# Shaping a minibinder against a colicin-like immunity protein

Our target is a self-protective colicin-like immunity protein from Lachnospiraceae. The site we are looking at is mostly helical, mixing aromatic side chains and methionines with many acidic residues.

Here is the target: MYYDELVQLIEKVLNGDFEKKVLEQYMEETFDFEKIYDSDDELLTDVFFTLKHYLSGEEEVNKKEWLYLKKCLLGRCGYSMEEKMRVITE

And here is our starting minibinder, 90 residues long: GVEEYYEFYEKLKKTKADTLLEKTLEFVKFLKKNGIYAHFGVVAAKFLVARFLKEKRVKGFDPRKLMLEEHTYEEFEELIKEVMEIAAAN

Computed backbone of the complex, before any changes:
């Protein structure tokens, strides 16, 4: 659930073709917090909140992290916090 | 570096709910001391607190406060203590 929408958001961020306010509004209208919180899906949860914090201007997120998250959302690798840390720090 | 964070987080994933919040607080202090990464470590710490809230069926704490709000390390430490107090009252 939501994986296609999250991939599209990450692609907009990577391409630089966006306004943060526009994407924040889109996220507020599109994603149901309670479904995400109750999902027990760590990938979904990580991507959703990473986008929220990036778009609010509070965090910077490097390109390696966006690429890893997108790869996981597309089903091309498994998600784990350990593997994410290794990919982005190497 | 990465192996130290991995070992700590892996132990926390196996930690029983009874001691989980105390160990999560230690994890946050470890992350703060090492100068990384609110961005990774706070997300991981949020997953652990959310697991605690669900496993203990904690009532009286709003998960939006945990997940949607931005936190400094100090604010997140206080949030963990707040959850401890609420859980003890349940």
């Amino acid at each position: 659930m939501y994986y296609d929408e999250l991939v599209q958001l990450i692609e907009k961020v990577l391409n630089g073709d966006f306004e943060k306010k526009v994407l924040e509004q889109y996220m507020e209208e599109t994603f149901d917090f309670e479904k995400i919180y109750d999902s027990d899906d760590e990938l979904l949860t990580d991507v959703f909140f990473t986008l929220k914090h990036y778009l609010s201007g509070e965090e910077e997120v490097n390109k390696k992290e966006w690429l890893y998250l997108k790869k996981c959302l597309l089903g091309r690798c498994g998600y784990s916090m350990e593997e994410k840390m290794r990919v982005i720090t190497e | 570096g990465v192996e130290e964070y991995y070992e700590f987080y892996e132990k926390l994933k196996k930690t029983k709910a009874d001691t989980l919040l105390e160990k999560t607080l230690e994890f946050v202090k470890f992350l703060k001391k090492n100068g990384i990464y609110a961005h990774f470590g706070v997300v991981a710490a949020k997953f652990l607190v959310a697991r605690f809230l669900k496993e203990k069926r904690v009532k009286g704490f709003d998960p939006r406060k945990l997940m949607l709000e931005e936190h400094t390390y100090e604010e997140f430490e206080e949030l963990i203590k707040e959850v401890m107090e609420i859980a003890a009252a349940n």

Every structure and outcome that follows is computed, with no experiment behind it. Mutations always belong to the binder, and each variant is built on the running best and compared with it.

## Phe40His/Ala50Ile

We begin on binder helix 3, where Phe40 rests against target Ile88 and Ala50 only grazes target Tyr37. The binding prediction for this pair is a large gain, and it becomes the running best.

His40 keeps the old contact, adds target Met85 and hydrogen-bonds to target Glu65, while Ile50 settles against target Tyr37. Binder His39 also moves its hydrogen bonding from target Glu59 and Glu65 to Thr50. Polar pairing and fuller packing may both contribute.

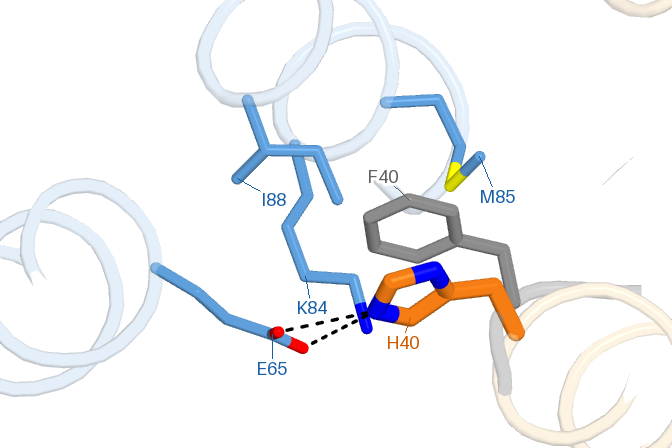
Phe40His beside target Glu65, Met85 and Ile88, with the old side chain gray, the new one orange and target residues blue. In every panel, a dashed line is a polar contact in that particular model; the description keeps to bonds found in a majority of the models.

## Tyr9Arg/Leu66Lys

Tyr9, on binder helix 1, lies against target Met81 and Glu82; Leu66, on helix 4, brushes target Phe49. With both altered, the binder's predicted grip is greatly loosened.

No reliable bound arrangement emerges. Charges may be unwelcome beside a methionine and an aromatic ring, but we have no new contacts to check.

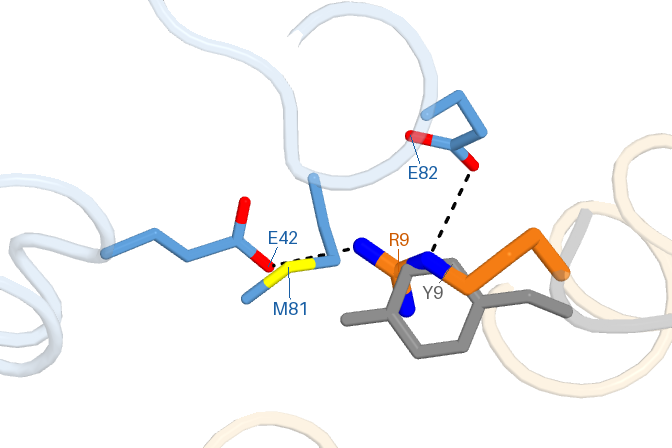
Tyr9Arg with target Glu42, Met81 and Glu82.

## Glu10Lys/His39Gln/Lys54Trp

Binder Glu10 sits against the like-charged target Glu82, and binder His39 contacts target Phe49, Thr50 and His53. Binder Lys54, on helix 3, salt-bridges target Asp40 and hydrogen-bonds to the backbone of target Tyr37. After these mutations, we expect a large loss in affinity relative to the running best.

The binder cannot be placed with confidence. Tryptophan cannot make lysine's salt bridge, which is one possible cause.

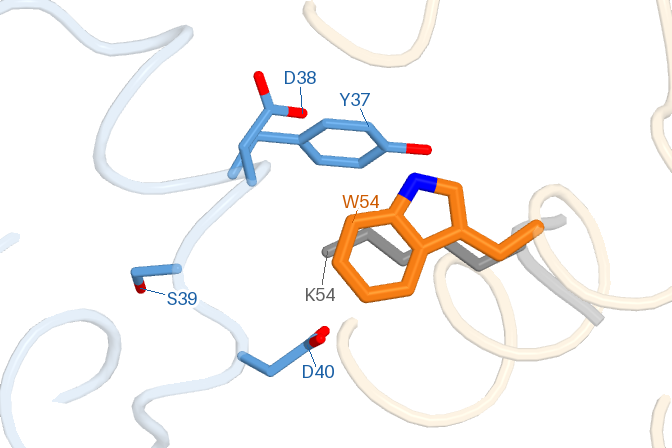
Lys54Trp, overlaid on the earlier design's pose, with target Tyr37, Asp38 and Asp40.

## Ile50Thr/Leu66Met

Binder Ile50 leans on target Tyr37, while binder Leu66 hardly reaches target Phe49. The computed verdict on binding is a large loss.

Thr50 still touches the tyrosine, Met66 finds no lasting partner, and binder His39 leaves target Phe49 and His53. A smaller, more polar threonine plausibly covers the tyrosine ring less well, though we cannot separate the mutations.

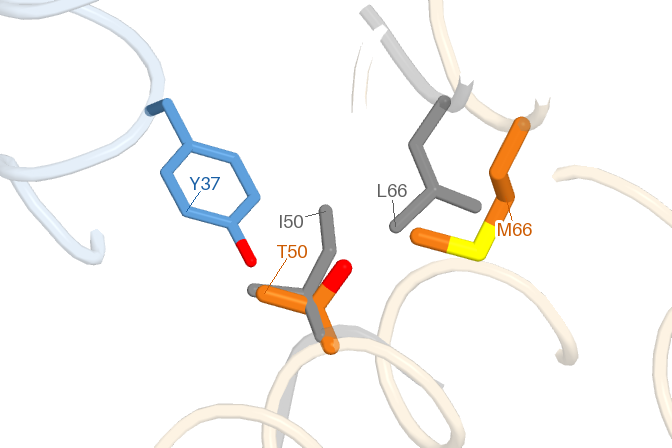
Ile50Thr/Leu66Met with target Tyr37.

## His39Thr/His40Trp

Now take the binder's neighboring histidines: His39 hydrogen-bonds to target Thr50, and His40 to target Glu65. Replace both, and the modelled hold is loosened.

Thr39 touches target His53 and Val61. Trp40 lies against target Met81, Met85 and Ile88, bonding to the Met81 backbone. Apparently these contacts do not repay the loss of the original hydrogen bonds.

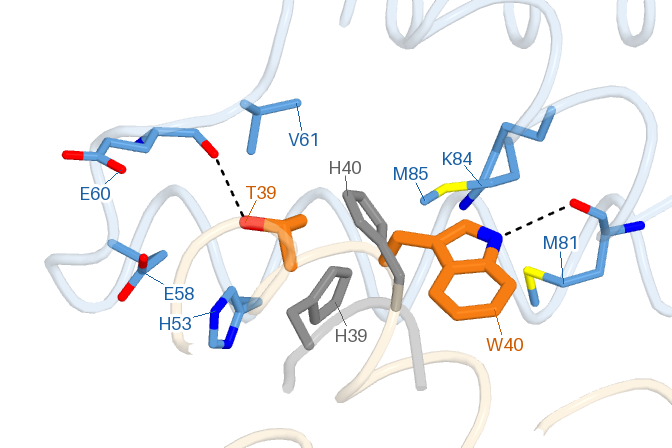
His39Thr/His40Trp with target His53, Val61, Met81 and Met85.

## Glu10Ala/Leu53Phe

Binder Glu10 adjoins target Glu82, and Leu53, on binder helix 3, skims target Tyr37. After this pair, predicted affinity falls far below the running best.

There is no dependable pose to inspect. Removing a like charge ought to ease repulsion, so perhaps phenylalanine's bulk is the trouble, but that is a guess.

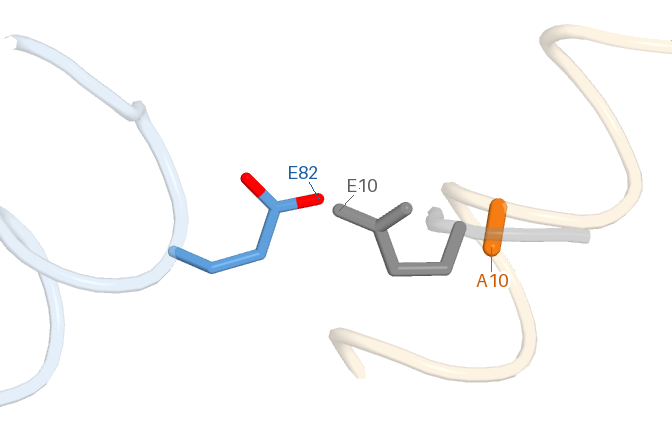
Glu10Ala with target Glu82.

## Tyr6Leu/Val43Thr/Pro63Leu

These positions lie on binder helices 1, 3 and 4. Tyr6 touches target Glu82, Val43 touches target Phe49 and Met81, and Pro63 touches target Tyr37. The binding prediction is a gain, and we carry all three mutations forward.

Leu6 now reaches target Met85 and Arg86 as well as Glu82. Thr43 retains only target Met81, and Leu63 stays on the tyrosine. Leucine's broader packing at position 6 is an attractive explanation, although nothing isolates it.

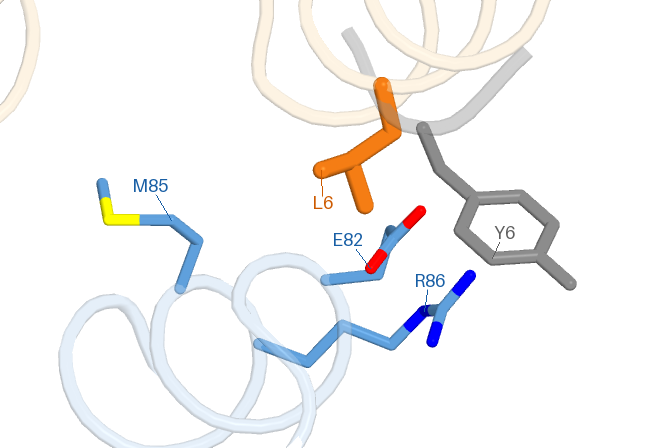
Tyr6Leu with target Glu82, Met85 and Arg86.

## His39Arg/Met67Asn

Binder His39 contacts target Thr50 and His53. Met67, on binder helix 4, nestles among target Phe33, Ile36, Tyr37 and Phe49. Altered this way, the binder has a much looser predicted grip.

Arg39 gains salt bridges to target Glu59 and Glu65. Asn67, however, keeps only Phe33 of its old partners and turns toward target Phe48 and Lys52. A short polar amide probably suits this hydrophobic patch poorly.

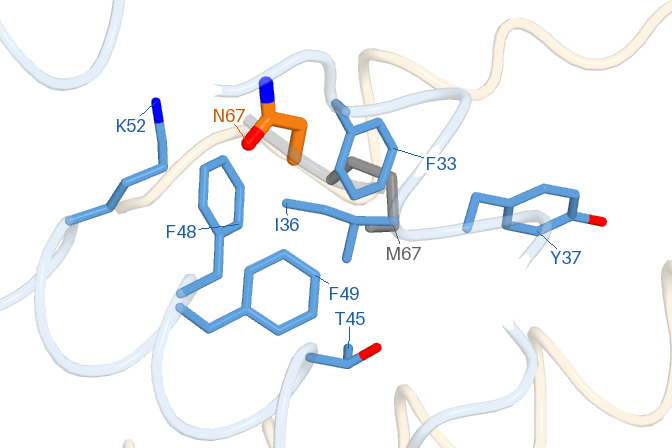
Met67Asn with target Phe33, Ile36, Tyr37, Phe48, Phe49 and Lys52.

## Tyr37Lys/His39Arg

The binder has its own Tyr37, in a loop, hydrogen-bonded to target His53 and Glu59. Binder His39 bonds to target Thr50. After both mutations, we expect roughly the same affinity, so the running best stays.

Lys37 salt-bridges target Glu59 and Arg39 salt-bridges target Glu65, but binder His40 loses its hydrogen bond to that same Glu65. The new charge pairs may simply balance the bonds given up.

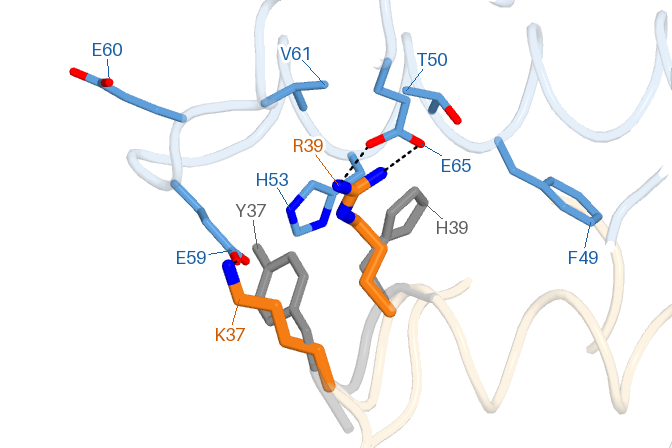
Tyr37Lys/His39Arg with target Thr50, His53, Glu59 and Glu65.

## Lys46Leu/Leu63Asp

Lys46, on binder helix 3, lies along target Phe49, and binder Leu63 meets target Tyr37. The computed call on binding is a large loss.

Leu46 keeps its partner. Asp63 sits against target Phe33 and Tyr37, close to target Glu34. An acid beside aromatic rings and another acid seems the likelier culprit, though losing the lysine could also matter.

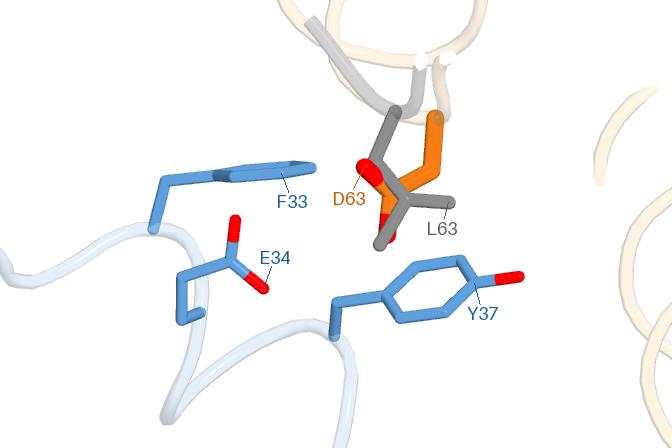
Leu63Asp with target Phe33, Glu34 and Tyr37.

## Glu10Arg/His39Leu/Lys54Ile

In the binder, Glu10 is near target Glu82, His39 bonds to target Thr50, and Lys54 holds target Tyr37 and Asp40. Change all three, and the modelled grip slackens sharply.

No trustworthy pose results. Leucine and isoleucine side chains cannot make the polar links they replace, which may outweigh any benefit from reversing the charge at position 10.

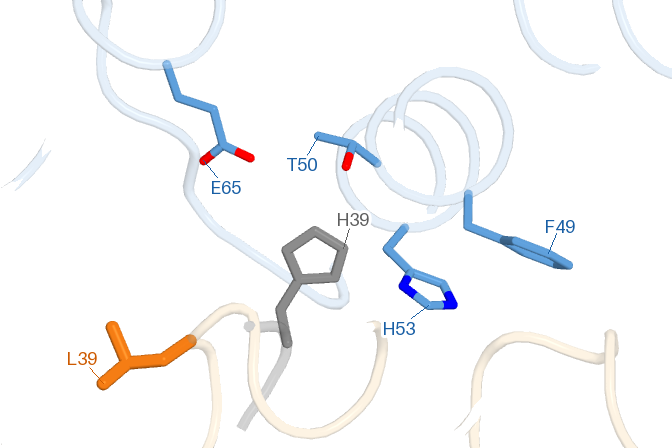
His39Leu with target Phe49, Thr50, His53 and Glu65.

## Val2Leu/Lys46Glu/Lys54Arg

Val2, on binder helix 1, touches target Thr89. Binder Lys46 rests on target Phe49, and binder Lys54 pairs with target Asp40. After these mutations, computed affinity is far below the running best.

Leu2 adds target Met85, and Glu46 hydrogen-bonds to target His53. Arg54 bonds to the target backbone at Tyr37 and Asp38, but notice that the salt bridge is gone although the charge remains. That loss, or the extra acid facing an acidic target, may be responsible.

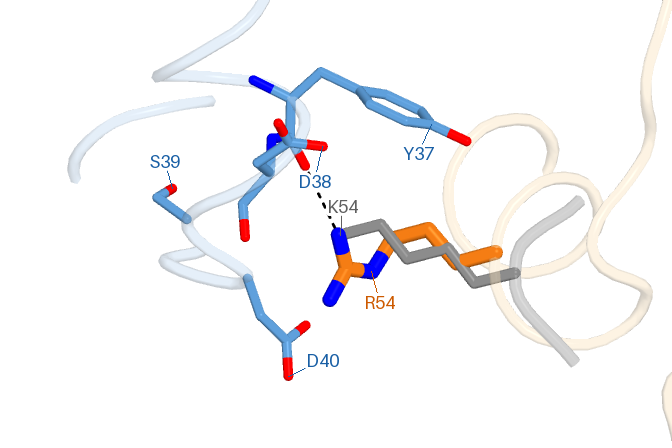
Lys54Arg with target Tyr37, Asp38 and Asp40.

## Leu31Ala/Tyr37Lys

Leu31, on binder helix 2, has no persistent contact with the target; binder Tyr37 bonds to target His53 and Glu59. The binding prediction is a gain, and both mutations join the running best.

Lys37 salt-bridges target Glu59, and binder Glu3 picks up target Arg86. We saw the same lysine give no net change alongside His39Arg. Either that arginine masked a benefit, or Ala31 helps in a way the contacts do not explain.

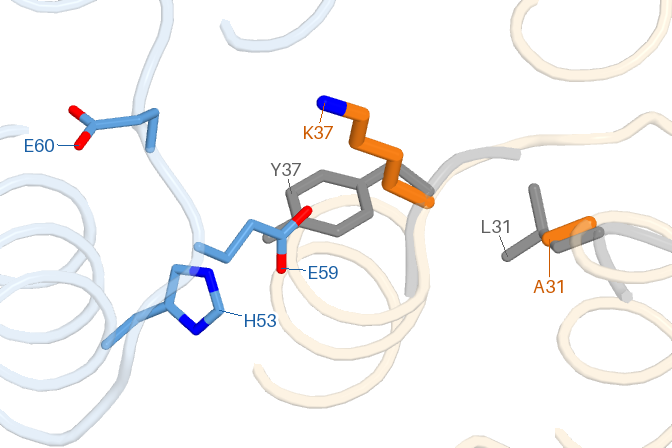
Leu31Ala/Tyr37Lys with target His53, Glu59 and Glu60.

## His39Tyr/Met67Leu

Binder His39 contacts target Phe49, Thr50 and His53, while binder Met67 contacts target Phe33, Ile36, Tyr37 and Phe49. With both replaced, the predicted grip stays about as it was, and we keep the running best.

Tyr39 hydrogen-bonds to target Glu65 instead of Thr50. Leu67 loses target Ile36 but keeps the aromatic partners. Each seems to preserve enough of the original chemistry.

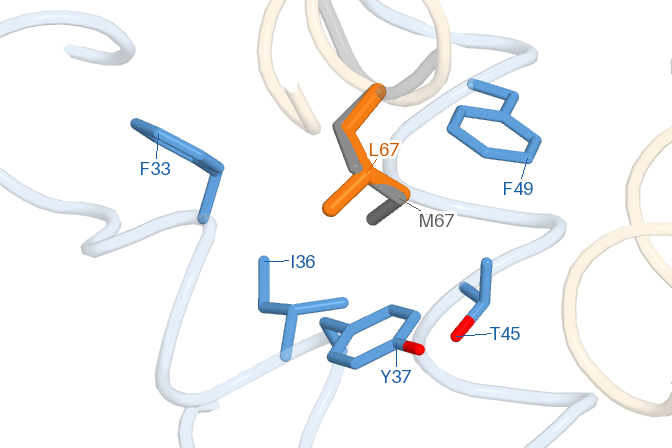
Met67Leu with target Phe33, Ile36, Tyr37 and Phe49.

## Leu6Asp/Lys46Tyr/Arg64Phe

Binder Leu6 spans target Glu82, Met85 and Arg86. Binder Lys46 touches target Phe49, and Arg64, on binder helix 4, touches target Phe33. After this trio, we expect much lower affinity than the running best.

Both new aromatic residues keep the old partners. Asp6 retains only target Glu82, a like charge, and the salt bridge from binder Glu3 to target Arg86 disappears. Repulsion and lost packing along helix 1 probably contribute.

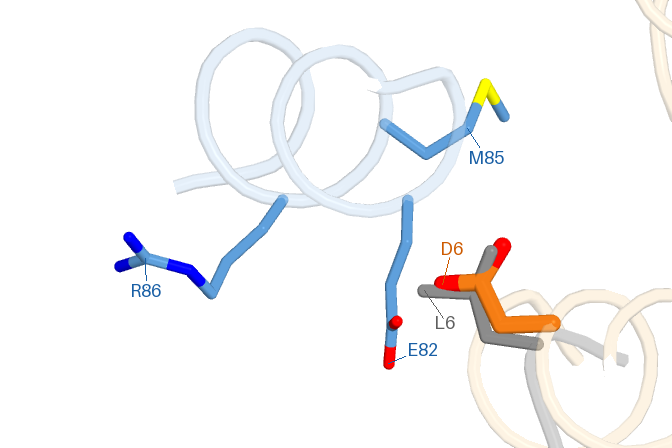
Leu6Asp with target Glu82, Met85 and Arg86.

## Lys54Ile/Leu63Glu

Binder Lys54 and Leu63 both press on target Tyr37, and the lysine also binds its backbone and target Asp40. The modelled verdict on binding is a large loss.

Both replacements still touch the tyrosine, but lysine's polar links vanish, and binder helix 1 loses contacts with target Arg86 and Thr89. The missing links and the acid at position 63 are both plausible causes.

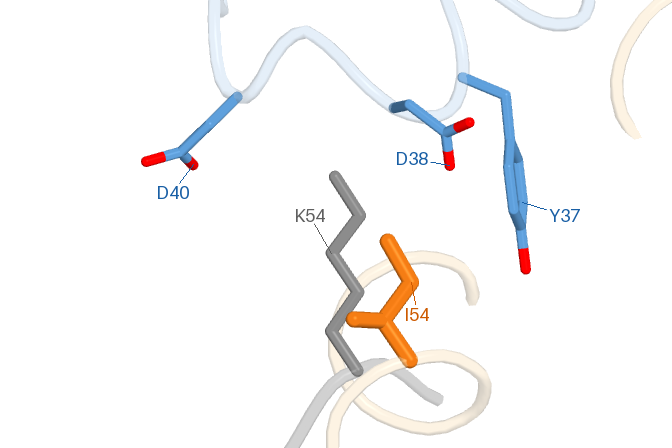
Lys54Ile with target Tyr37, Asp38 and Asp40.

## Glu10Lys/Met67Phe

Binder Glu10 lies near target Glu82, and binder Met67 sits among target Phe33, Ile36, Tyr37 and Phe49. So altered, the binder keeps essentially the same predicted grip, and neither mutation is retained.

Lys10 scarcely reaches the glutamate, which may be why reversing the charge brings no evident reward. Phe67 adds target Thr45 and Phe48, but binder Leu68 loses target Phe48 and Lys52, suggesting that packing is merely redistributed.

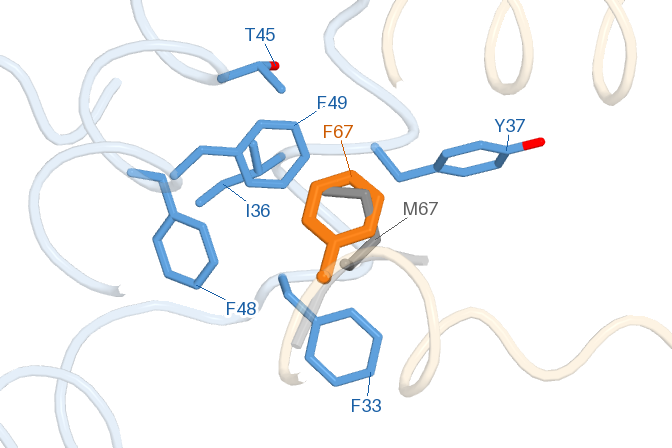
Met67Phe with target Phe33, Ile36, Tyr37, Thr45, Phe48 and Phe49.

## Tyr6Leu/Leu31Ala/Tyr37Lys/Phe40His/Val43Thr/Ala50Ile/Pro63Leu

Together, these mutations give our best design overall. It is predicted to bind far better than the start, with a confidently modelled interface.

Here is its sequence: GVEEYLEFYEKLKKTKADTLLEKTLEFVKFAKKNGIKAHHGVTAAKFLVIRFLKEKRVKGFDLRKLMLEEHTYEEFEELIKEVMEIAAAN

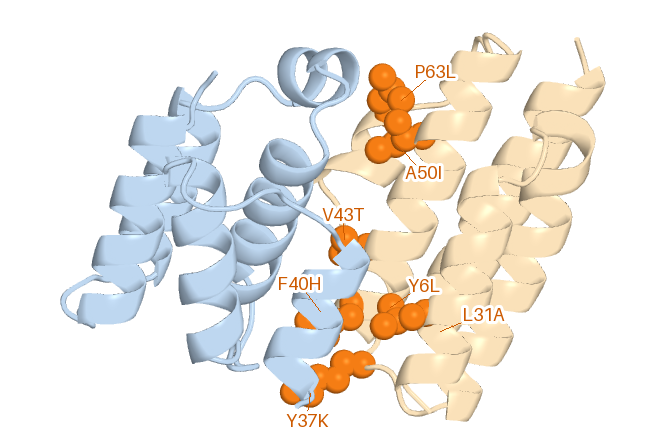
The whole final complex, with the target pale blue, the binder pale orange and side chains that differ from the start as orange spheres.

So what does this target want? Our mutations come in groups, so each positional preference is an inference. The predictions favor hydrophobic side chains at binder positions 50, 63 and 67, covering the target's patch around Phe33, Tyr37 and Phe49. Methionine, leucine and phenylalanine all appear acceptable at 67. They also favor leucine at binder position 6, against target Met85. Binder Tyr9 and Phe47 both meet target Met81, though Phe47 is never varied.

Around that packing, the predictions favor well-placed polar partners: binder His40 for target Glu65, binder Lys54 for target Asp40 and the nearby backbone, and possibly binder Lys37 for target Glu59. Binder position 39 seems to accept histidine, tyrosine or arginine, each able to make a polar link.

The predictions argue against acids at binder positions 6, 46 and 63, small polar residues at 50 and 67, and giving up binder Lys54, even for arginine.